# An antibody Fv against a DUF5776 protein

The binder covers a mostly helical surface of the DUF5776 domain-containing protein from Levilactobacillus brevis, where leucines and phenylalanines lie beside polar residues and several lysines. All structures and binding outcomes here come from computed predictions, not measurements.

Target: MSLTSSSQTFSTSSSTTKATTQKTNEQNVKQQLIKSLTKLGSVSFDTQSKTYTLTVTNQSLKKTIAALNQDPSQAKAAKWPKFTNNFAKTSQSLKQALGRGYTFVIRVGHQSPVLVYKDGFVTKNKFES

Starting Fv: VH: EVQLLESGGGLVQPGGSLRLSCAASGFTSDAFWSSWVRQAPGKGLEWVSAINTILGVTYYADSVKGRFTISRDNSKNTLYLQMNSLRAEDTAVYYCAKEDYTDEYWGQGTLVTVSS VL: DIQMTQSPSSLSASVGDRVTITCRASQSIGNLLNWYQQKPGKAPKLLIYAADSLDSGVPSRFSGSGSGTDFTLTISSLQPEDFATYYCQQEYNKDSLTFGQGTKVEIK

Modelled complex:
């Protein structure tokens, strides 16, 4: 049933269609994140770890993270819990769009992450534990 | 300054339809989450629907699933709520709310009355 | 859905009184709890997010506490402008962001 073309018959299986569709969805999500988060930073995706990473380039946010590195007790005054919860909503939407198992990471430069999310929940929060 | 203005409310018969609009202006950062919250006369707040505007993923309260559709038009900076198969219990003031990554903004509401 | 139950439904208090409103979730929601104030004819206003963090511009007489299932909003010294209805809302279940039924605060 895979074929009914008028001039050629192929015995190709579409057994990888689900995997191909998922790769397309992963790329589409990457492009949506790039477009939507451009004012905060750059977005990368690692296929093997299923991880989207926001590398912060926004100067105000970098300054806030630097201040919290020195004095985490200022997290509430800097609205860090609001920022954190709002990205938990983004991680939830990532789960709805792609299924479970995708990780979302926020970091500055190549430093260790300040936030890690999976399936709509915070799994690492550098300034509130 | 950020302003949200709802419109499209009015009187409609049961089984009818309405489309609510929420026009947004003055945002300096991208909104990532937008919601509709309603309040029946003399009653409390009820969450109705939300959309993650980064990814376009939508969420609905059970009471409105299958009847209401949340959507957006980014070129017009406008959030919509399409309400079909309206019932008397949908009578409420409908508020839109929008969140960027640090702040939350609310409109002043638009009244929907569903009555014979 | 996570049910949010507020207590009391209403209360009367005098200016200067300490007022306490409670909110209980039907399951643990961590600290993902907001408090809103609503005055008649107005949109809700966020007071507290993440259980205990004051939103910008909210007077310091407001405070929030709790985690898990039991949460409290406290007004340390009630002012005439605090006459309003207060709502809690959970954000743990992002599929259904339910509110409590509200607590009306009236000035004696």
């Amino acid at each position: 049933m895979s074929l009914t073309s008028s001039s050629q018959t192929f015995s190709t299986s579409s057994s990888t269609t689900k995997a191909t569709t998922q790769k397309t969805n992963e790329q589409n999500v990457k492009q949506q994140l790039i477009k939507s988060l451009t004012k905060l930073g750059s977005v990368s995706f690692d296929t093997q770890s299923k991880t989207y990473t926001l590398t912060v380039t926004n100067q105000s946010l970098k300054k806030t993270i630097a201040a919290l590195n020195q004095d985490p007790s200022q997290a509430k005054a800097a609205k860090w819990p609001k920022f954190t919860n709002n990205f938990a909503k983004t991680s939830q939407s990532l789960k709805q769009a792609l299924g479970r198992g995708y990780t979302f990471v926020i970091r500055v430069g190549h430093q260790s992450p300040v936030l890690v999310y999976k399936d709509g929940f915070v799994t690492k929060n550098k300034f509130e534990s | 300054e950020v302003q949200l203005l709802e419109s499209g409310g009015g009187l409609v018969q049961p089984g009818g339809s309405l489309r609510l609009s929420c026009a947004a202006s003055g945002f300096t950062s991208d909104a990532f989450w937008s919601s509709w919250v309603r309040q029946a006369p003399g009653k409390g707040l009820e969450w109705v629907s939300a959309i993650n505007t980064i990814l376009g993923v939508t969420y609905y309260a059970d009471s409105v699933k299958g009847r209401f559709t949340i959507s957006r038009d980014n070129s017009k900076n406008t959030l919509y709520l399409q309400m079909n198969s309206l019932r008397a219990e949908d009578t409420a003031v409908y508020y839109c709310a929008k969140e960027d990554y640090t702040d939350e903004y609310w409109g002043q509401g638009t009244l929907v009355t569903v009555s014979s | 859905d996570i049910q949010m139950t507020q207590s009391p439904s209403s209360l009367s208090a005098s200016v200067g009184d300490r007022v306490t409103i409670t909110c209980r979730a039907s399951q643990s929601i961590g600290n993902l709890l907001n408090w809103y104030q609503q005055k008649p004819g107005k949109a809700p206003k966020l007071l507290i997010y993440a259980a205990d963090s004051l939103d910008s511009g909210v007077p310091s007489r407001f405070s929030g506490s709790g985690s898990g299932t039991d949460f409290t909003l406290t007004i340390s010294s009630l002012q005439p402008e605090d006459f309003a209805t207060y709502y809690c809302q959970q954000e743990y279940n992002k599929d259904s962001l339910t509110f409590g039924q509200g607590t009306k605060v009236e000035i004696k």

Numbering is sequential along each chain. Binder residues carry VH or VL, and unprefixed residues belong to the target. Each round mutates the reference, the best design so far, and only improvements carry forward.

## Round 1

Problem: VH Y59, in CDR-H2, rests against target Q92 and Q96 and hydrogen-bonds to S93. Is VH Y59L likely to strengthen binding?

Solution: No, it is predicted to weaken it greatly. No reliable binding pose emerges, perhaps because leucine lacks both ring and hydroxyl.

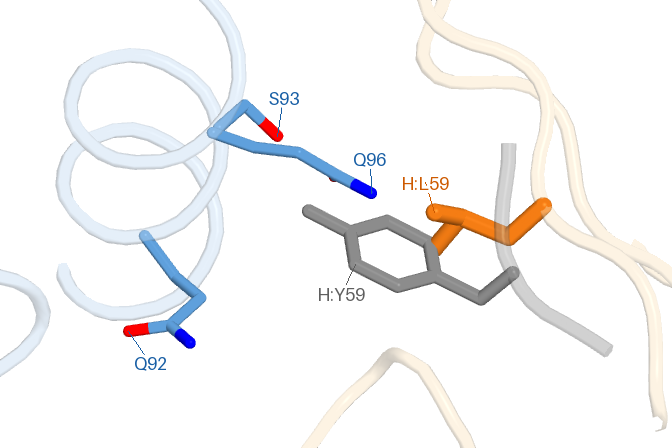
VH Y59L, with the old side chain gray, the new one orange, and target Q92, S93 and Q96 blue. Here and below, any dashes link polar atoms that lie close in one sampled model; the description keeps to bonds found in a majority of the models.

## Round 2

Problem: VH Y59F keeps the ring beside Q92, S93 and Q96 but removes its hydroxyl. Is this a stronger or weaker binder than the reference?

Solution: Weaker, by prediction. Phenylalanine retains only the Q96 contact, suggesting that the hydrogen bond to S93 matters.

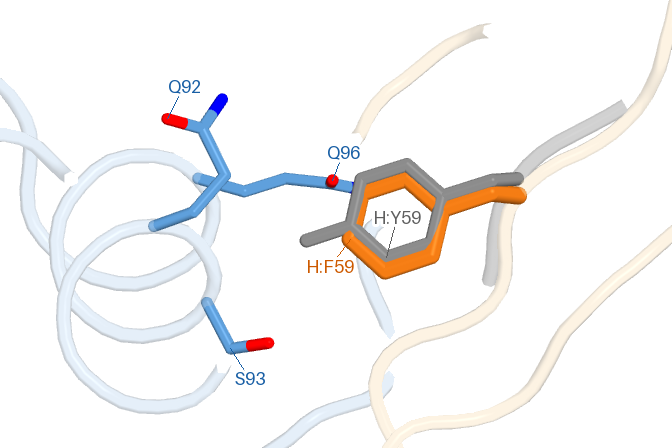
VH Y59F beside target Q92, S93 and Q96.

## Round 3

Problem: VH W33, in CDR-H1, lies against K89. Sort VH W33Y: stronger binder, weaker binder, or no change?

Solution: A weaker predicted binder. Tyrosine still meets K89, but neighbouring VH F32 shifts from K89 to L37 and F87. The larger ring may support this region better.

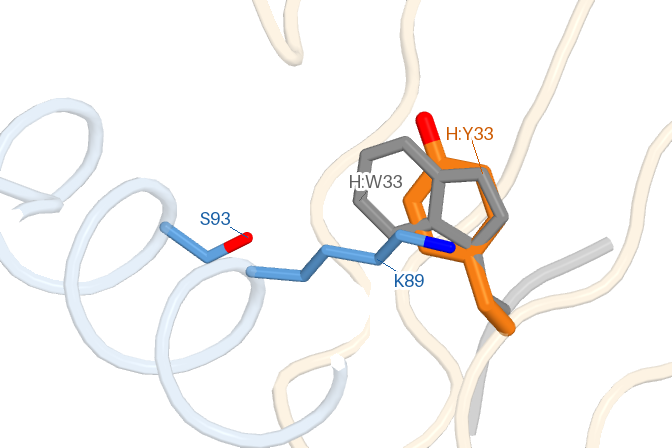
VH W33Y beside target K89 and S93.

## Round 4

Problem: VL L32, in CDR-L1, touches N85, and VL D52, in CDR-L2, forms a salt bridge with K76. How does VL L32M + VL D52L compare with the reference in affinity?

Solution: It is predicted to fall far short, with no dependable pose. Losing the charge opposite K76 is a plausible cause, although this round cannot separate the mutations.

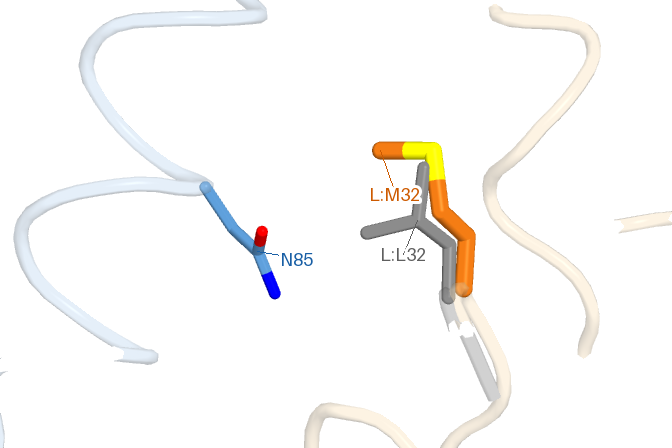
VL L32M near target N85, overlaid on the reference pose.

## Round 5

Problem: VL D95, in CDR-L3, hydrogen-bonds to Q92 and Q96. Is VL D95N likely to strengthen binding?

Solution: No, the prediction is neutral. Asparagine only grazes both glutamines, so those bonds appear dispensable.

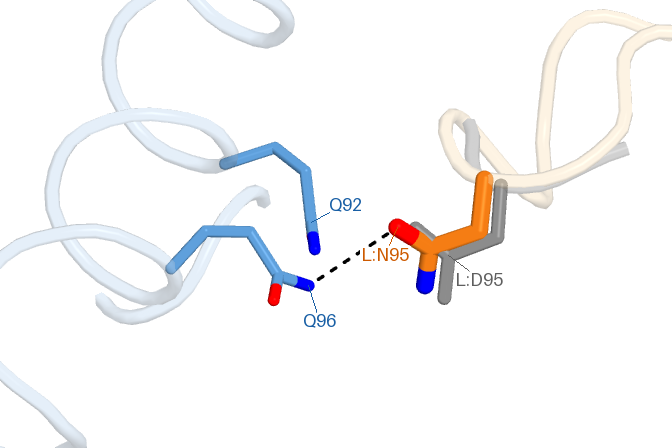
VL D95N beside target Q92 and Q96.

## Round 6

Problem: VH Y59E replaces the tyrosine contacting Q92, S93 and Q96 with an acid. Is binding stronger or weaker?

Solution: Much weaker, as modelled, and the pose is uncertain. All three replacements suggest that this site needs ring and hydroxyl together.

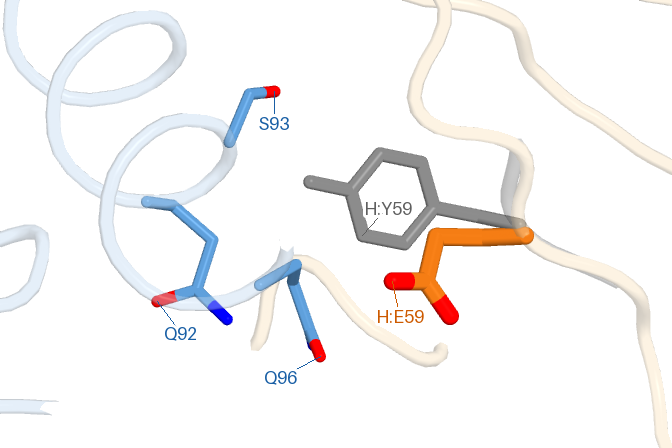
VH Y59E near target Q92, S93 and Q96, overlaid on the reference pose.

## Round 7

Problem: VL D52 pairs its charge with K76. Sort VL D52S: stronger, weaker, or no change?

Solution: A far weaker predicted binder. Short, uncharged serine hardly reaches K76. As in round 4, the missing salt bridge is the likely cost.

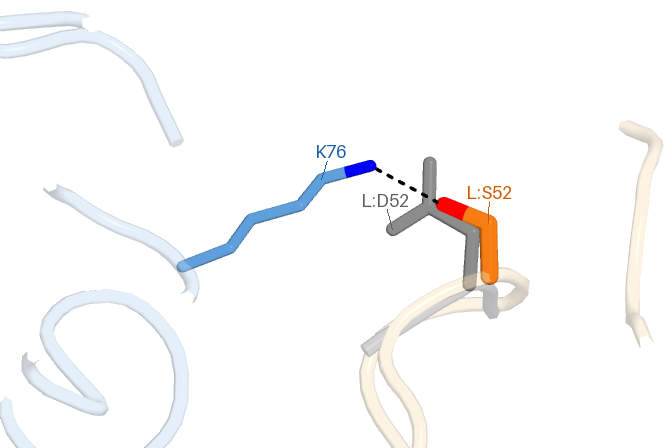
VL D52S beside target K76.

## Round 8

Problem: VH F32, in CDR-H1, leans on N86 and K89. How does VH F32N compare with the reference?

Solution: It outperforms the reference in predicted affinity and replaces it. Asparagine hydrogen-bonds to N86, and an amide probably suits this polar neighbour better than a hydrophobic ring.

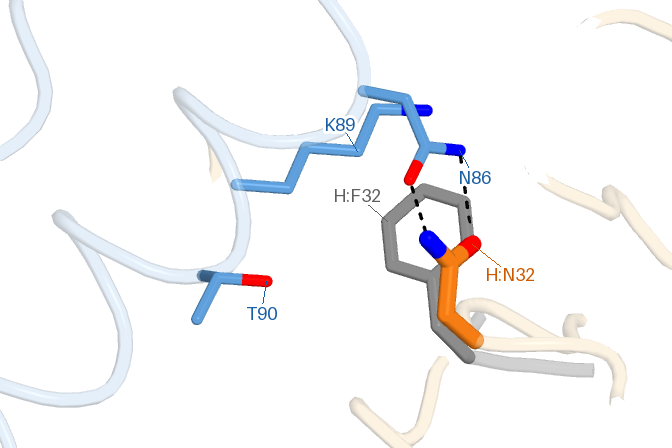
VH F32N beside target N86, K89 and T90.

## Round 9

Problem: VH W33 touches K89. VL K94, in CDR-L3, lies along A88, K89 and Q92 and hydrogen-bonds to the G120 backbone. Is VH W33Y + VL K94F likely to strengthen binding?

Solution: No, predicted binding drops sharply. Both positions keep their packing partners, but phenylalanine loses the G120 bond while its backbone bonds to Q92. VH W33Y was unfavorable alone, so both mutations may contribute.

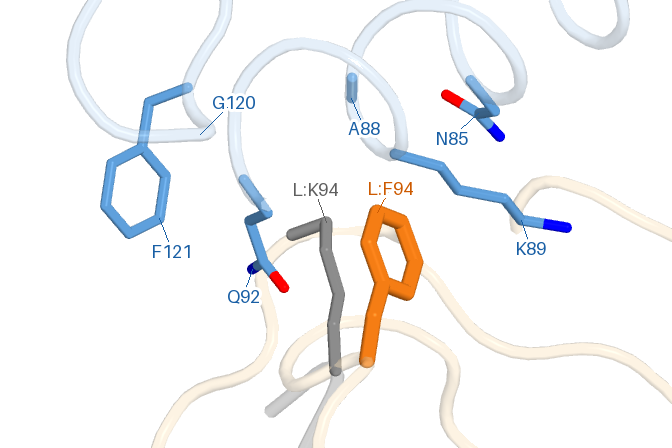
VL K94F beside target A88, K89, Q92 and G120.

## Round 10

Problem: VH G56, in CDR-H2, has no consistent target contact, and VL L32 now only brushes N85. Is VH G56N + VL L32Y a stronger or weaker binder?

Solution: Stronger, by prediction, and it becomes the reference. Tyrosine settles against N85 and F121, while asparagine skims Q32. The added packing may help, but neither mutation is tested alone.

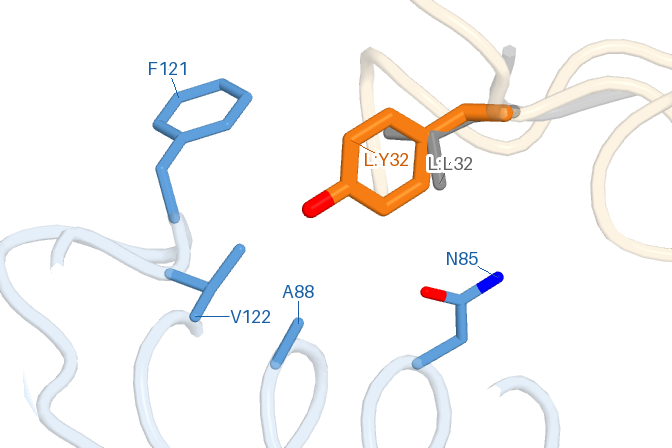
VL L32Y beside target N85, A88, F121 and V122.

## Round 11

Problem: In CDR-H3, VH E99 forms salt bridges with K82 and K89 and hydrogen-bonds to N86. VH T102 touches K79 and bonds to it through its own backbone. Sort VH E99Q + VH T102Y: stronger, weaker, or no change?

Solution: No appreciable change is predicted. Glutamine hydrogen-bonds to N86 and K89, and tyrosine rests on K79 and F83. New packing may offset the lost salt bridges.

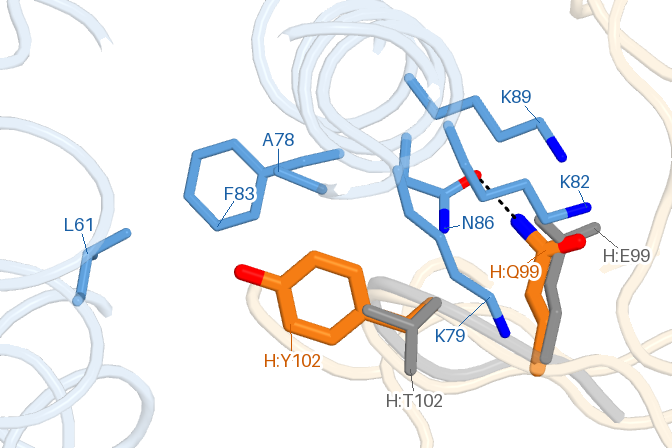
VH E99Q + VH T102Y among target K79, K82, F83, N86 and K89.

## Round 12

Problem: VH L55, in CDR-H2, nestles among Q32, L33, S93 and L94. How does VH L55Q compare with the reference?

Solution: Its computed affinity falls far short. No trustworthy pose remains, possibly because a polar amide is costly to bury against two leucines.

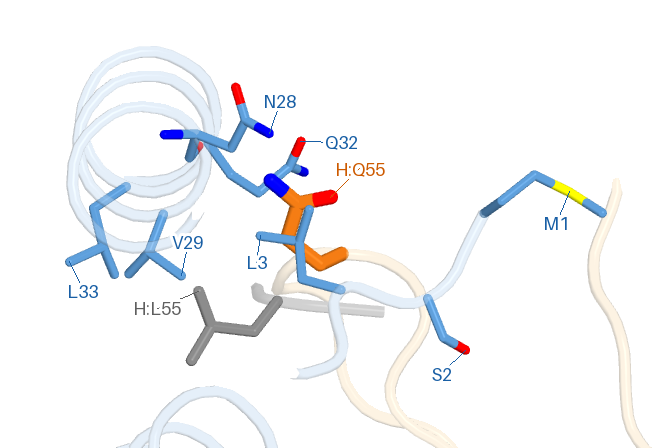
VH L55Q near target V29, Q32 and L33, overlaid on the reference pose.

## Round 13

Problem: VH N52, in CDR-H2, now hydrogen-bonds to T90 and touches S93. Is VH N52D likely to strengthen binding?

Solution: Yes, a gain is predicted, making this the reference. Aspartate stays against S93 and hydrogen-bonds to it instead of T90. Its carboxylate may be a better acceptor for the serine hydroxyl.

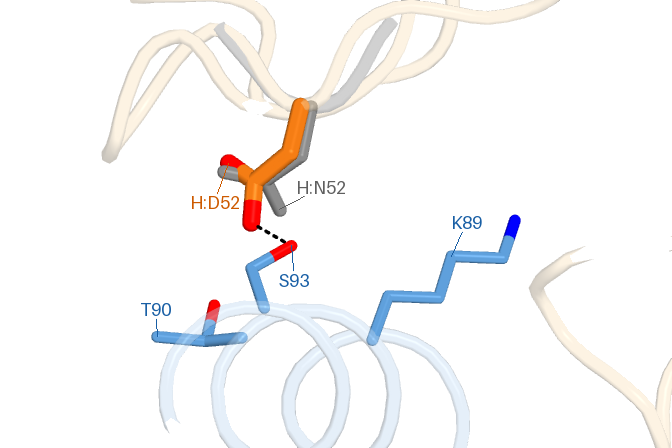
VH N52D beside target K89, T90 and S93.

## Round 14

Problem: VH Y101, in CDR-H3, sits against L40, F83, N86 and F87. Is VH Y101W a stronger or weaker binder?

Solution: Neither, it is predicted to be about on par. Tryptophan also reaches L37 and bonds through its backbone to N86, but tyrosine may already cover this patch adequately.

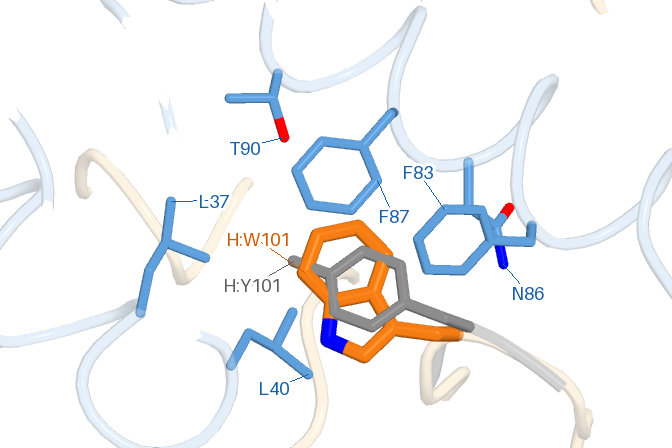
VH Y101W among target L37, L40, F83, N86 and F87.

## Round 15

Problem: VH Y101 covers that same patch, and framework residue VL Y49 touches P81 and K82. Sort VH Y101F + VL Y49L: stronger, weaker, or no change?

Solution: Essentially no change in modelled binding. Both replacements keep their partners, suggesting that neither hydroxyl is essential, although new VL contacts elsewhere could mask a cost.

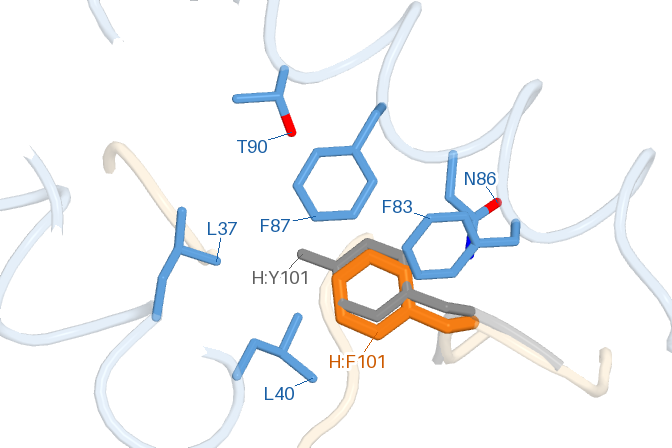
VH Y101F among target L40, F83, N86 and F87.

## Round 16

Problem: VL Y32 now lies against N85 and A88. How does VL Y32Q compare with the reference?

Solution: It matches the reference closely in expected affinity. Glutamine hydrogen-bonds to N85, perhaps compensating for the lost ring packing.

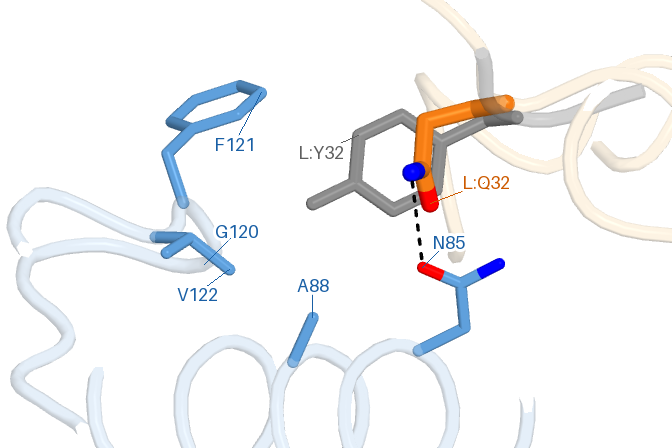
VL Y32Q beside target N85, A88 and F121.

## Round 17

Problem: VL N31, in CDR-L1, makes glancing contact with N85. Is VL N31S likely to strengthen binding?

Solution: No, it is predicted to be neutral. Serine makes no lasting contact, and there is probably little to lose here.

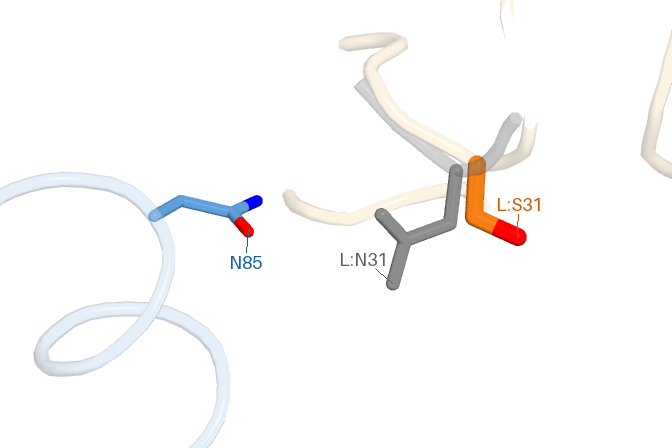
VL N31S near target N85.

## What this target wants

The best design comes from round 13 and carries VH F32N + VH N52D + VH G56N + VL L32Y. It is predicted to bind far better than the start, with a confidently modelled interface.

Final Fv: VH: EVQLLESGGGLVQPGGSLRLSCAASGFTSDANWSSWVRQAPGKGLEWVSAIDTILNVTYYADSVKGRFTISRDNSKNTLYLQMNSLRAEDTAVYYCAKEDYTDEYWGQGTLVTVSS VL: DIQMTQSPSSLSASVGDRVTITCRASQSIGNYLNWYQQKPGKAPKLLIYAADSLDSGVPSRFSGSGSGTDFTLTISSLQPEDFATYYCQQEYNKDSLTFGQGTKVEIK

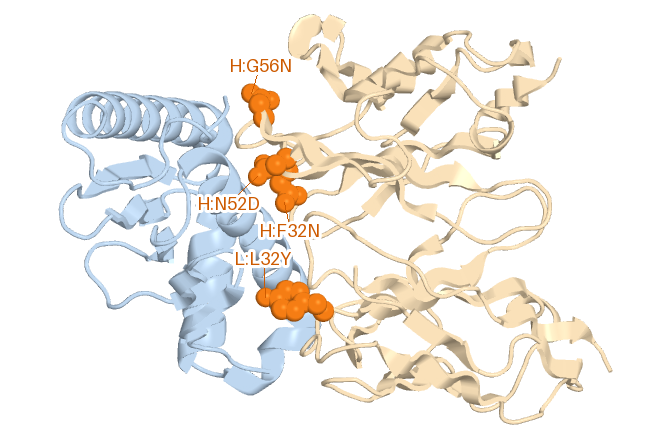
The final complex, with the target pale blue, the binder pale orange and the mutated side chains as orange spheres.

For packing, the predictions favor tyrosine at VH 59, offering a ring to Q92 and Q96 and a hydroxyl to S93. They also favor leucine at VH 55 against L33 and L94, and tryptophan at VH 33 against K89. At VH 101, all three aromatics tried appear to suit the patch around L40, F83 and F87.

Among polar contacts, they favor aspartate at VL 52 opposite K76, aspartate at VH 52 beside S93, and asparagine at VH 32 beside N86. Asparagine at VH 56 and tyrosine at VL 32 help as a pair, though glutamine serves about equally at VL 32. VL 31 and VL 95 tolerate the conservative changes tried.

The predictions argue against removing the charge at VL 52, putting a polar side chain at VH 55, or giving up the ring or hydroxyl at VH 59. Keeping lysine at VL 94 also looks prudent, although that evidence comes only from a double mutation.